A protein surface crowded with carboxylates poses an awkward problem: a binder has to make up for the water it strips from those charges while also fitting the nonpolar side chains among them. The site considered here, on ribonuclease P protein component 1, is such a surface, with strands of mixed character bordered by acidic loops. The binder is an antibody Fv. All structures and binding effects described here are computed predictions, not experimental findings.

Target sequence: MTDTINMPWISRILHITNSSDPTLEGISGLILNETKKTILIESEGKDLLLAKNIIQFTLDDDDDDEIDGKLVSQRPEDRINKKYRRN

Starting design: VH: QVQLVQSGAEVKKPGASVKVSCKAFGYTFTRYYIHWVRQAPGQGLEWVGWIYPKSGRTRYAQKFQGRVTMTRDTSISTAYMELSRLRSDDTAVYYCARNVSRSPFGGWAYWGQGTMVTVSS VL: DIQMTQSPSSVSASVGDRVTIACQASQSRILYLNWYQQRPGKAPQLLIYKASSLQSGVPSRFSGSGSGTDFTLTINSLQPEDFATYYCQQSFYYPPTFGGGTKLEIK

The two are predicted to dock like this:
Amino acid sequence: MTDTINMPWISRILHITNSSDPTLEGISGLILNETKKTILIESEGKDLLLAKNIIQFTLDDDDDDEIDGKLVSQRPEDRINKKYRRN
Amino acid sequence: QVQLVQSGAEVKKPGASVKVSCKAFGYTFTRYYIHWVRQAPGQGLEWVGWIYPKSGRTRYAQKFQGRVTMTRDTSISTAYMELSRLRSDDTAVYYCARNVSRSPFGGWAYWGQGTMVTVSS
Amino acid sequence: DIQMTQSPSSVSASVGDRVTIACQASQSRILYLNWYQQRPGKAPQLLIYKASSLQSGVPSRFSGSGSGTDFTLTINSLQPEDFATYYCQQSFYYPPTFGGGTKLEIK
Repeated sequence: MTDTINMPWISRILHITNSSDPTLEGISGLILNETKKTILIESEGKDLLLAKNIIQFTLDDDDDDEIDGKLVSQRPEDRINKKYRRN
Repeated sequence: QVQLVQSGAEVKKPGASVKVSCKAFGYTFTRYYIHWVRQAPGQGLEWVGWIYPKSGRTRYAQKFQGRVTMTRDTSISTAYMELSRLRSDDTAVYYCARNVSRSPFGGWAYWGQGTMVTVSS
Repeated sequence: DIQMTQSPSSVSASVGDRVTIACQASQSRILYLNWYQQRPGKAPQLLIYKASSLQSGVPSRFSGSGSGTDFTLTINSLQPEDFATYYCQQSFYYPPTFGGGTKLEIK
């Protein structure tokens, strides 16, 4: 089973579980694009550009695999191939 | 043993307001969305809106915008739905429900028992 | 709003039968399609989410399939407790919307 952190994220559903910006908590949407530092989602009919380093989130309803955005601040091609420490 | 327990049936006159409660047991209340949905007698299901208890953010179906307010009290793990300016076609059973997962998009795995709200003159 | 059209609106069947219920969305790319069972006087119960994922505690005789606009719920080997009304629901686009229901009656 491939870890979600090492999968392509485009077209997956992102759900923000925690953020240093409290207005972002609970925001969810369809991932449209990813860069080294950002994730673009479609949420409630609008595009929202999210900084990875201020969010914790889940993908595709995987409640057990919460991702810390600070730890995934790589380009998508680099993130997919990176070995991450499991805690 | 996730459980949602709702307040009892209400009878109201047109123009009044009703506030239904939904108390959550068996899970971390702040982590999951609570949806509200209604079912008029003999009819299908109609979404009213949701609240995200951690932040208190809400979203309402357009037809209820301006008449519905959803709130919560995290200290007692309870969500509330208040519907104002009631009319006879608001007569329905009102349910609260929680998603299977933390996002608002997954299926609604856990439901309260329902609260009958009857609006009659 | 996305309309969800269920067919048939009712079906009569016997214990042991296989039944399929269809659900069609008015738009393509339905990302989350769920199925619920509702007995008279009771709250709905989730059977299937994300088109084919079986909810915990639901018997394996229930299965879901489909994608795009066309989805089905299949009940293998009907049991007496399966006679109820079934609803499909799309839950990604706002507002979430339900089908009109399919009443499954004992023959």

Numbering runs sequentially along each chain and follows no antibody scheme. Binder residues are always marked heavy or light, and unmarked residues belong to the target. Each round is compared with the baseline, the best design so far.

Round 1 combines heavy R102N with light F92R. The original arginine forms a salt bridge with E66, lies against T17 and D63, and hydrogen-bonds through its backbone to H15 and D63, while the phenylalanine covers I13. Put simply, the pair is predicted to make the binder stick far less tightly, and it is dropped. No reliable pose emerges, so losing the salt bridge and putting a charge beside I13 are only plausible causes.

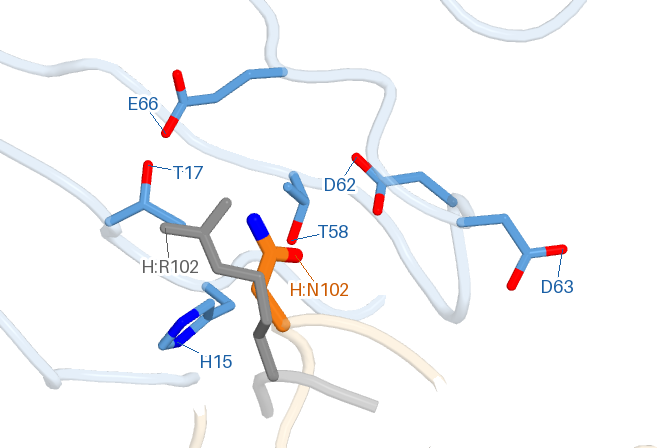
Heavy R102N near H15, T17, D63 and E66, with the old side chain gray, the new one orange and target residues blue. In every panel, a dashed line is a polar contact in that particular model; the text follows the consensus of the predictions, so the two can differ.

Round 2 tries heavy W50Y and light Y32E. The tryptophan only grazes E44, whereas light Y32 rests on I13 and D61 and hydrogen-bonds to the latter. As a result of these substitutions, predicted affinity decreases sharply, and the baseline stands. The new contacts are uncertain, but a glutamate beside D61 would probably be repelled.

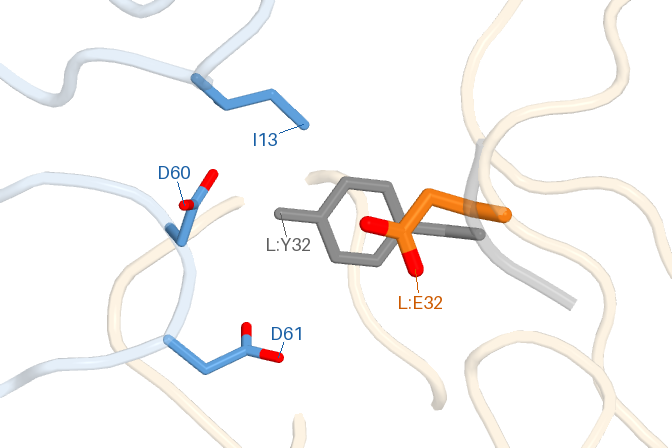
Light Y32E beside I13, D60 and D61.

Round 3 makes heavy Y52R and heavy K54E. The tyrosine lies over E25 and G26, and the lysine pairs with E25. After the change, modelled affinity is much lower, so neither is kept. The variant cannot be placed with confidence, though reversing the lysine's charge likely turns attraction to E25 into repulsion.

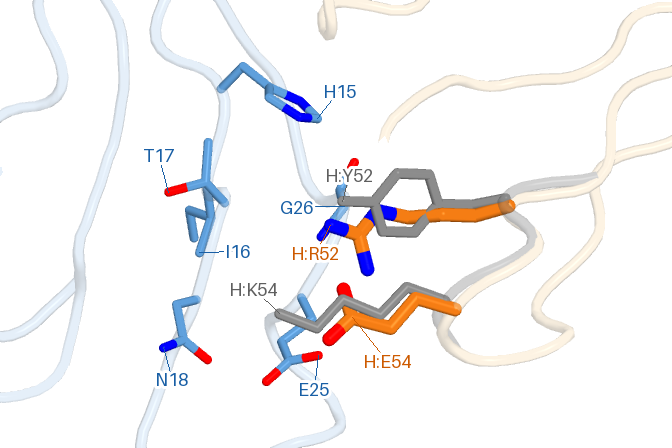
Heavy Y52R and heavy K54E near E25 and G26, with the variant laid onto the earlier design's pose.

Round 4 pairs heavy S103D with light L31Y. The serine sits against H15 and hydrogen-bonds to D61, while the leucine brushes I13 and L30. Introduced into this binder, the pair is a large predicted setback and is discarded. There is no dependable structure, but an aspartate facing D61 is a reasonable suspect, and the bulkier tyrosine may also contribute.

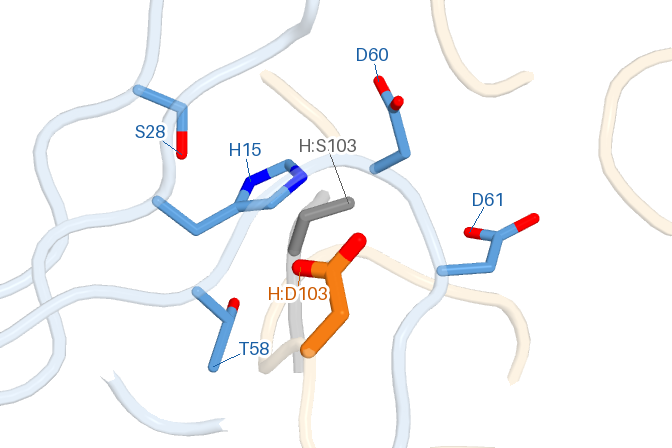
Heavy S103D with H15, D60 and D61.

Round 5 brings heavy Y52M, heavy R59Q and heavy S101F. The old residues respectively cover E25 and G26, form a salt bridge with E44, and hydrogen-bond to D61. The model's output is impaired binding, leaving the baseline in place. The pose is unresolved, but glutamine cannot supply the charge, nor phenylalanine the hydroxyl, and either loss could matter.

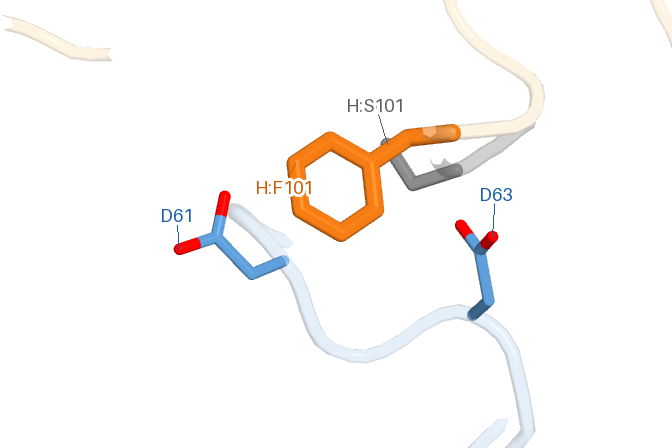
Heavy S101F next to D61 and D63.

Round 6 tests heavy Y52K and light K50Y, replacing the ring over E25 and G26 and a lysine that hydrogen-bonds to the backbone of D60. In short, the variant is expected to hold the target far less tightly and is set aside. With no trustworthy pose, one can only infer that adding a positive charge near one acidic loop does not make up for the lost ring and lysine.

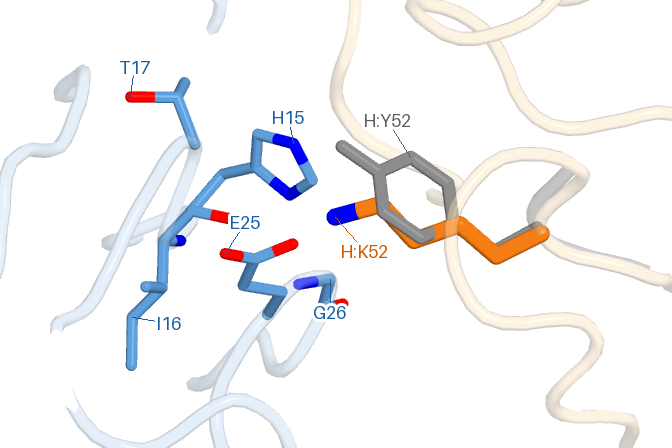
Heavy Y52K, overlaid on the earlier design's pose, near T17, E25 and G26.

Round 7 introduces heavy Y52D, again at the ring over E25 and G26, and heavy G106E, at a glycine just within reach of D61. As a result, computed affinity falls steeply, and both are dropped. No convincing pose is found, but each substitution puts a carboxylate near another, which suggests repulsion.

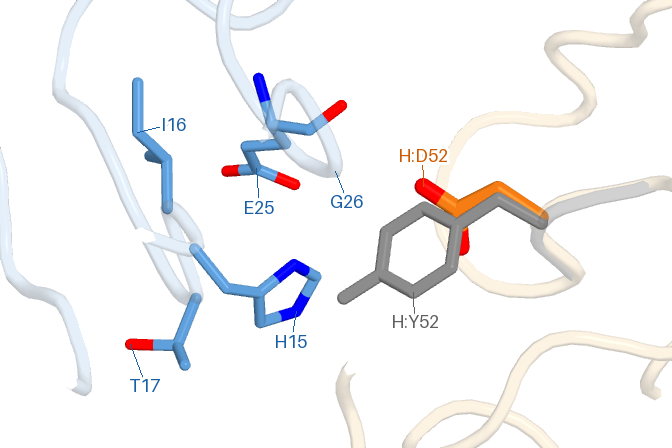
Heavy Y52D near E25 and G26, superimposed on the earlier design's pose.

Round 8 combines heavy Y33N, light Y32L and light K50H. Heavy Y33 lies against H15 and G26 and hydrogen-bonds to the G26 backbone. Light Y32 contacts I13 and D61, and light K50 bonds to the D60 backbone. After these substitutions, predicted affinity is far lower, and the baseline remains. The geometry is unknown, though the shorter side chains may fail to reach the old partners.

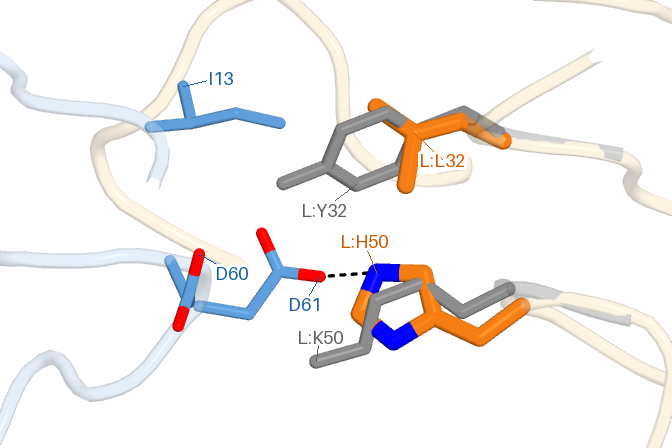
Light Y32L and light K50H with I13, D60 and D61.

Round 9 makes heavy Y33W, heavy R102Y and light Y32F. Their predecessors' polar partners include the G26 backbone, E66 and D61, respectively. In this binder, the set is a major setback for modelled binding and is not kept. No credible pose shows why, but aromatic rings alone apparently do not make up for the original shapes and polar groups.

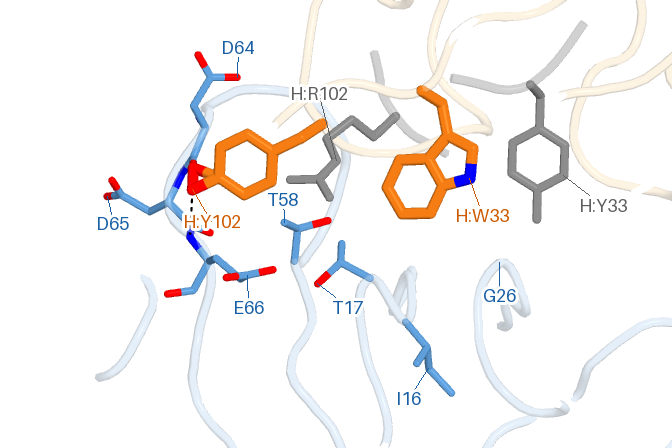
Heavy R102Y and heavy Y33W among T17, G26, D64 and E66.

Round 10 tries heavy S101G and heavy G106L. The serine hydrogen-bonds to D61, which the original glycine scarcely touches. The model reports impaired binding, so the baseline is unchanged. No firm contacts are available to explain this, though removing a hydrogen bond while moving a flexible glycine could disturb the CDR-H3 loop.

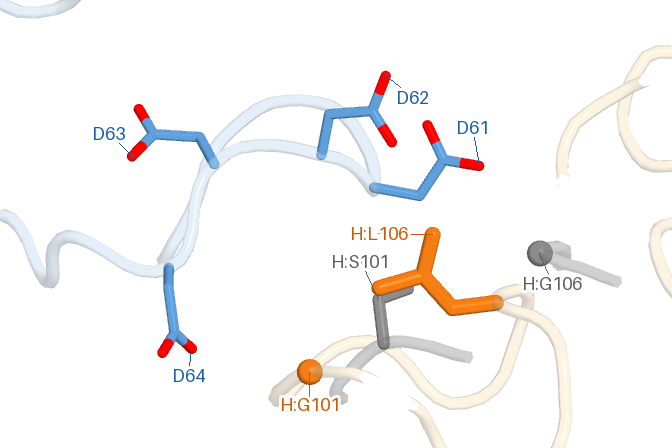
Heavy S101G and heavy G106L beside the target loop from D61 to D64.

Round 11 joins heavy R102N to light Y32H, replacing the arginine paired with E66 and the tyrosine on I13 and D61. Simply put, the binder is predicted to stick much more weakly, and the pair is rejected. The pose is again uncertain. Two large losses sharing heavy R102N point toward the arginine's importance, although neither isolates it.

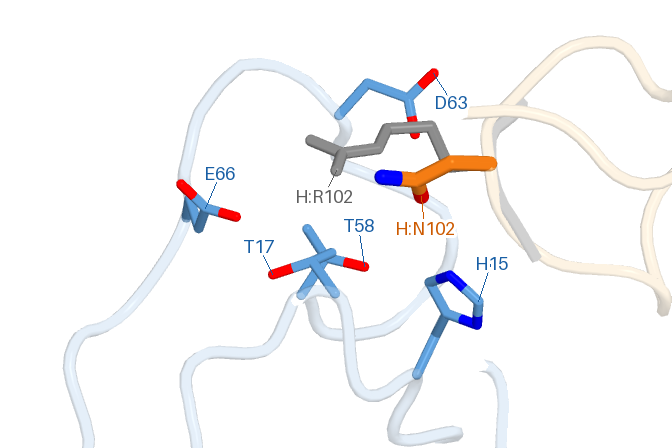
Heavy R102N laid onto the earlier design's pose, near T17, D63 and E66.

Round 12 exchanges aromatics through heavy Y32F, light Y32W and light F92Y. Heavy Y32 skims D63, both light residues rest on I13, and light Y32 also hydrogen-bonds to D61. As a result of the exchanges, predicted affinity roughly holds, and the starting design stays the baseline.

Heavy F32 still skims D63. Light W32 keeps the packing but loses the bond to D61, while light Y92 stays on I13 and hydrogen-bonds to the backbone and side chain of E42. Elsewhere, heavy R57 bonds to the E25 backbone and light L31 settles against L30. The gains and the loss may cancel.

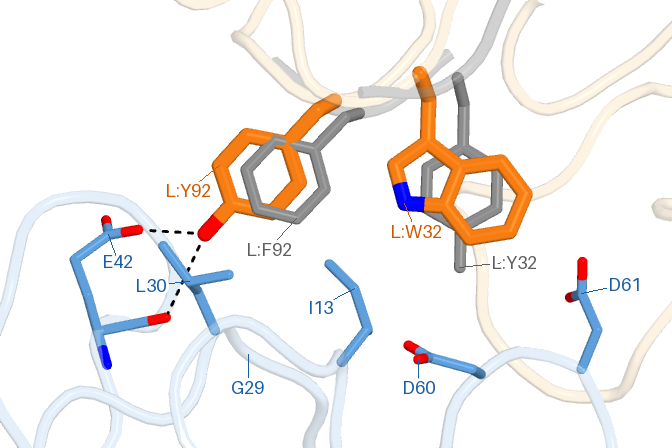
Light F92Y and light Y32W with I13, L30, E42 and D61.

Round 13 tests heavy S101N, heavy P104Y and light K50I. The serine bonds to D61, the proline sits on S28, and the lysine bonds to the D60 backbone. Afterward, computed affinity is much lower, and none is retained. Without a reliable pose, plausible causes include losing the proline's rigidity and removing a positive charge beside the acidic loop.

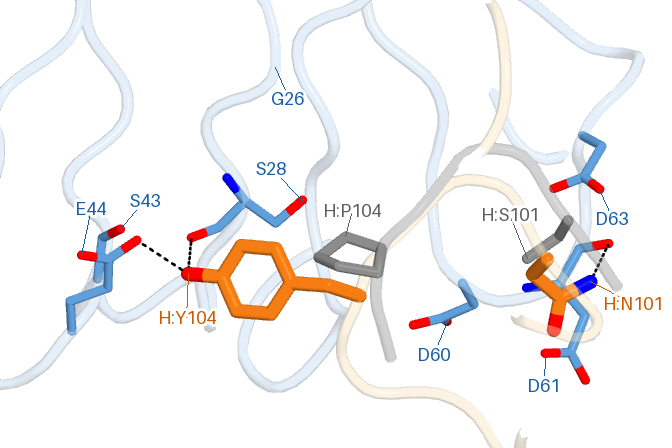
Heavy S101N and heavy P104Y near S28, E44 and D61.

Round 14 pairs heavy S103A with heavy G106N. The serine contacts H15 and hydrogen-bonds to D61, which the glycine only grazes. Introduced together, they are a predicted improvement for binding and form the new baseline.

Heavy A103 touches H15 and D60 only lightly, and heavy N106 now hydrogen-bonds to D61. Light K50 gains a salt bridge with D61, and hydrogen bonds appear from heavy Y33 to H15 and from heavy S55 to E25. Meanwhile, heavy Y52 loses its packing on E25 and G26, and heavy S101 its bond to D61. Such scattered changes suggest that the whole interface resettles, so neither substitution can take sole credit.

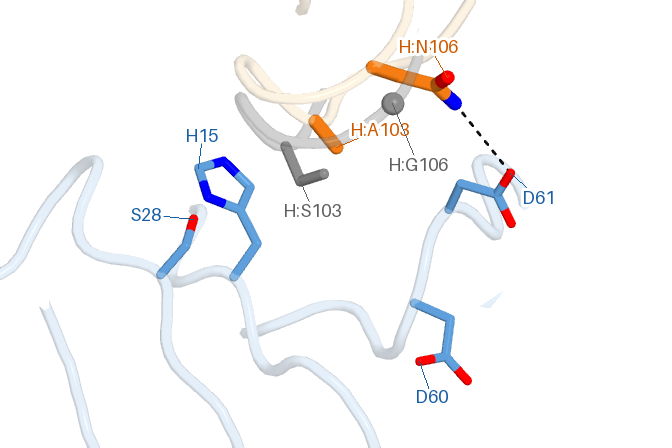
Heavy S103A and heavy G106N with H15, D60 and D61.

Round 15 adds heavy S101G and light Y93R. In this baseline the serine merely brushes D61 and D63, and the tyrosine has no consistent target contact. The model's output is improved binding, and both are carried forward.

Heavy G101 grazes D63, and light R93 finds no steady partner. Heavy Y52 returns to E25 and heavy A103 closes onto H15, while heavy N106 loses its bond to D61. These contacts do not clearly explain the gain. The arginine may attract the acidic target from a distance, and the serine may be easier to spare than in round 10, since its hydrogen bond is already gone.

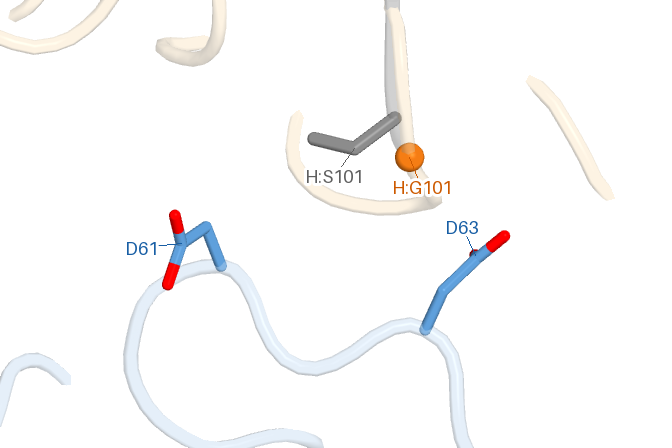
Heavy S101G near D61 and D63.

Round 16 combines heavy N106L, light Y32V and light F92Y. The asparagine now hardly reaches D61, and both aromatics rest on I13. Put simply, the set is predicted to make the binder stick more tightly, and it becomes the baseline.

Heavy L106 lies against D60 and D61, while light V32 keeps only a glancing contact with I13. Light Y92 covers I13 and G29 and hydrogen-bonds to the backbones of L30 and E42. Heavy Y32 and heavy R102 gain contacts with D64, and heavy R57 trades its packing and backbone bond at E25 for a salt bridge there. The new hydroxyl plausibly anchors the ring to the target's backbone. However, light F92Y also appears in the neutral round 12, so any benefit probably depends on its neighbors.

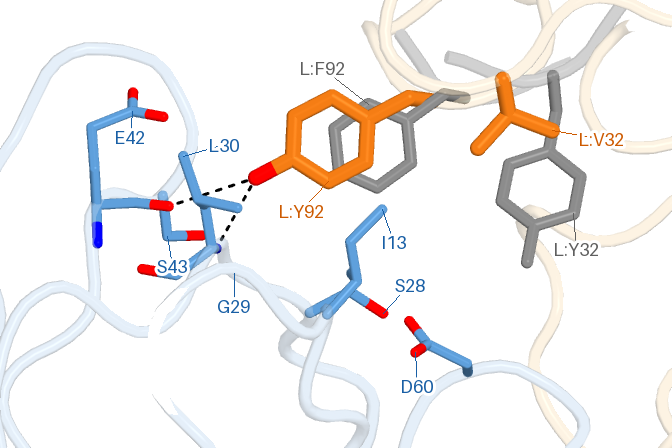
Light F92Y and light Y32V among I13, G29, L30 and E42.

This design is the best overall, carrying heavy S101G, heavy S103A, heavy G106L, light Y32V, light F92Y and light Y93R. It is predicted to bind far better than the start, with moderate confidence in the modelled interface. Notice that it contains both substitutions from round 10, which fare poorly in the starting background.

Final design: VH: QVQLVQSGAEVKKPGASVKVSCKAFGYTFTRYYIHWVRQAPGQGLEWVGWIYPKSGRTRYAQKFQGRVTMTRDTSISTAYMELSRLRSDDTAVYYCARNVGRAPFLGWAYWGQGTMVTVSS VL: DIQMTQSPSSVSASVGDRVTIACQASQSRILVLNWYQQRPGKAPQLLIYKASSLQSGVPSRFSGSGSGTDFTLTINSLQPEDFATYYCQQSYRYPPTFGGGTKLEIK

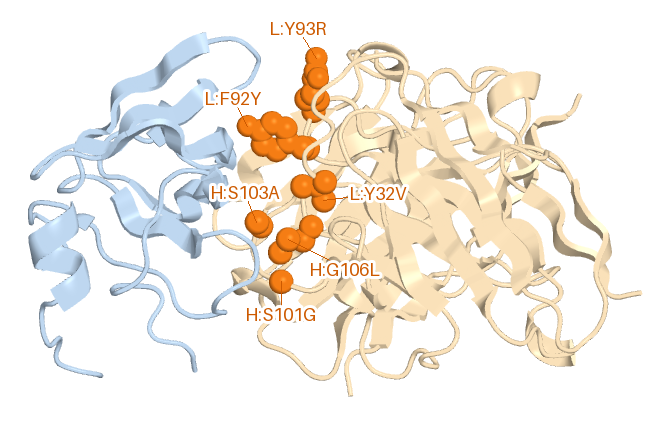
The whole final complex, with the target pale blue, the binder pale orange and side chains that differ from the start as orange spheres.

For this target, the predictions favor positive side chains facing the acidic loops: heavy R57 at E25, heavy R59 at E44, heavy R102 at E66 and light K50 at D61. Across the strands they favor aromatic and nonpolar packing, with heavy Y33, heavy A103 and heavy P104 on H15, and heavy F105, light L31 and light Y92 on I13. The last of these also offers a hydroxyl to the target's backbone. Tyrosine looks safest at heavy 52, although it is never replaced alone.

Small residues at heavy 101 and 103 suit a leucine at heavy 106, and light 32 can do without its ring in that setting. The predictions disfavor new carboxylates near E25 or D61, along with combinations that remove heavy R102, heavy Y33 or light K50. Because every round changes several residues, these preferences are best applied together.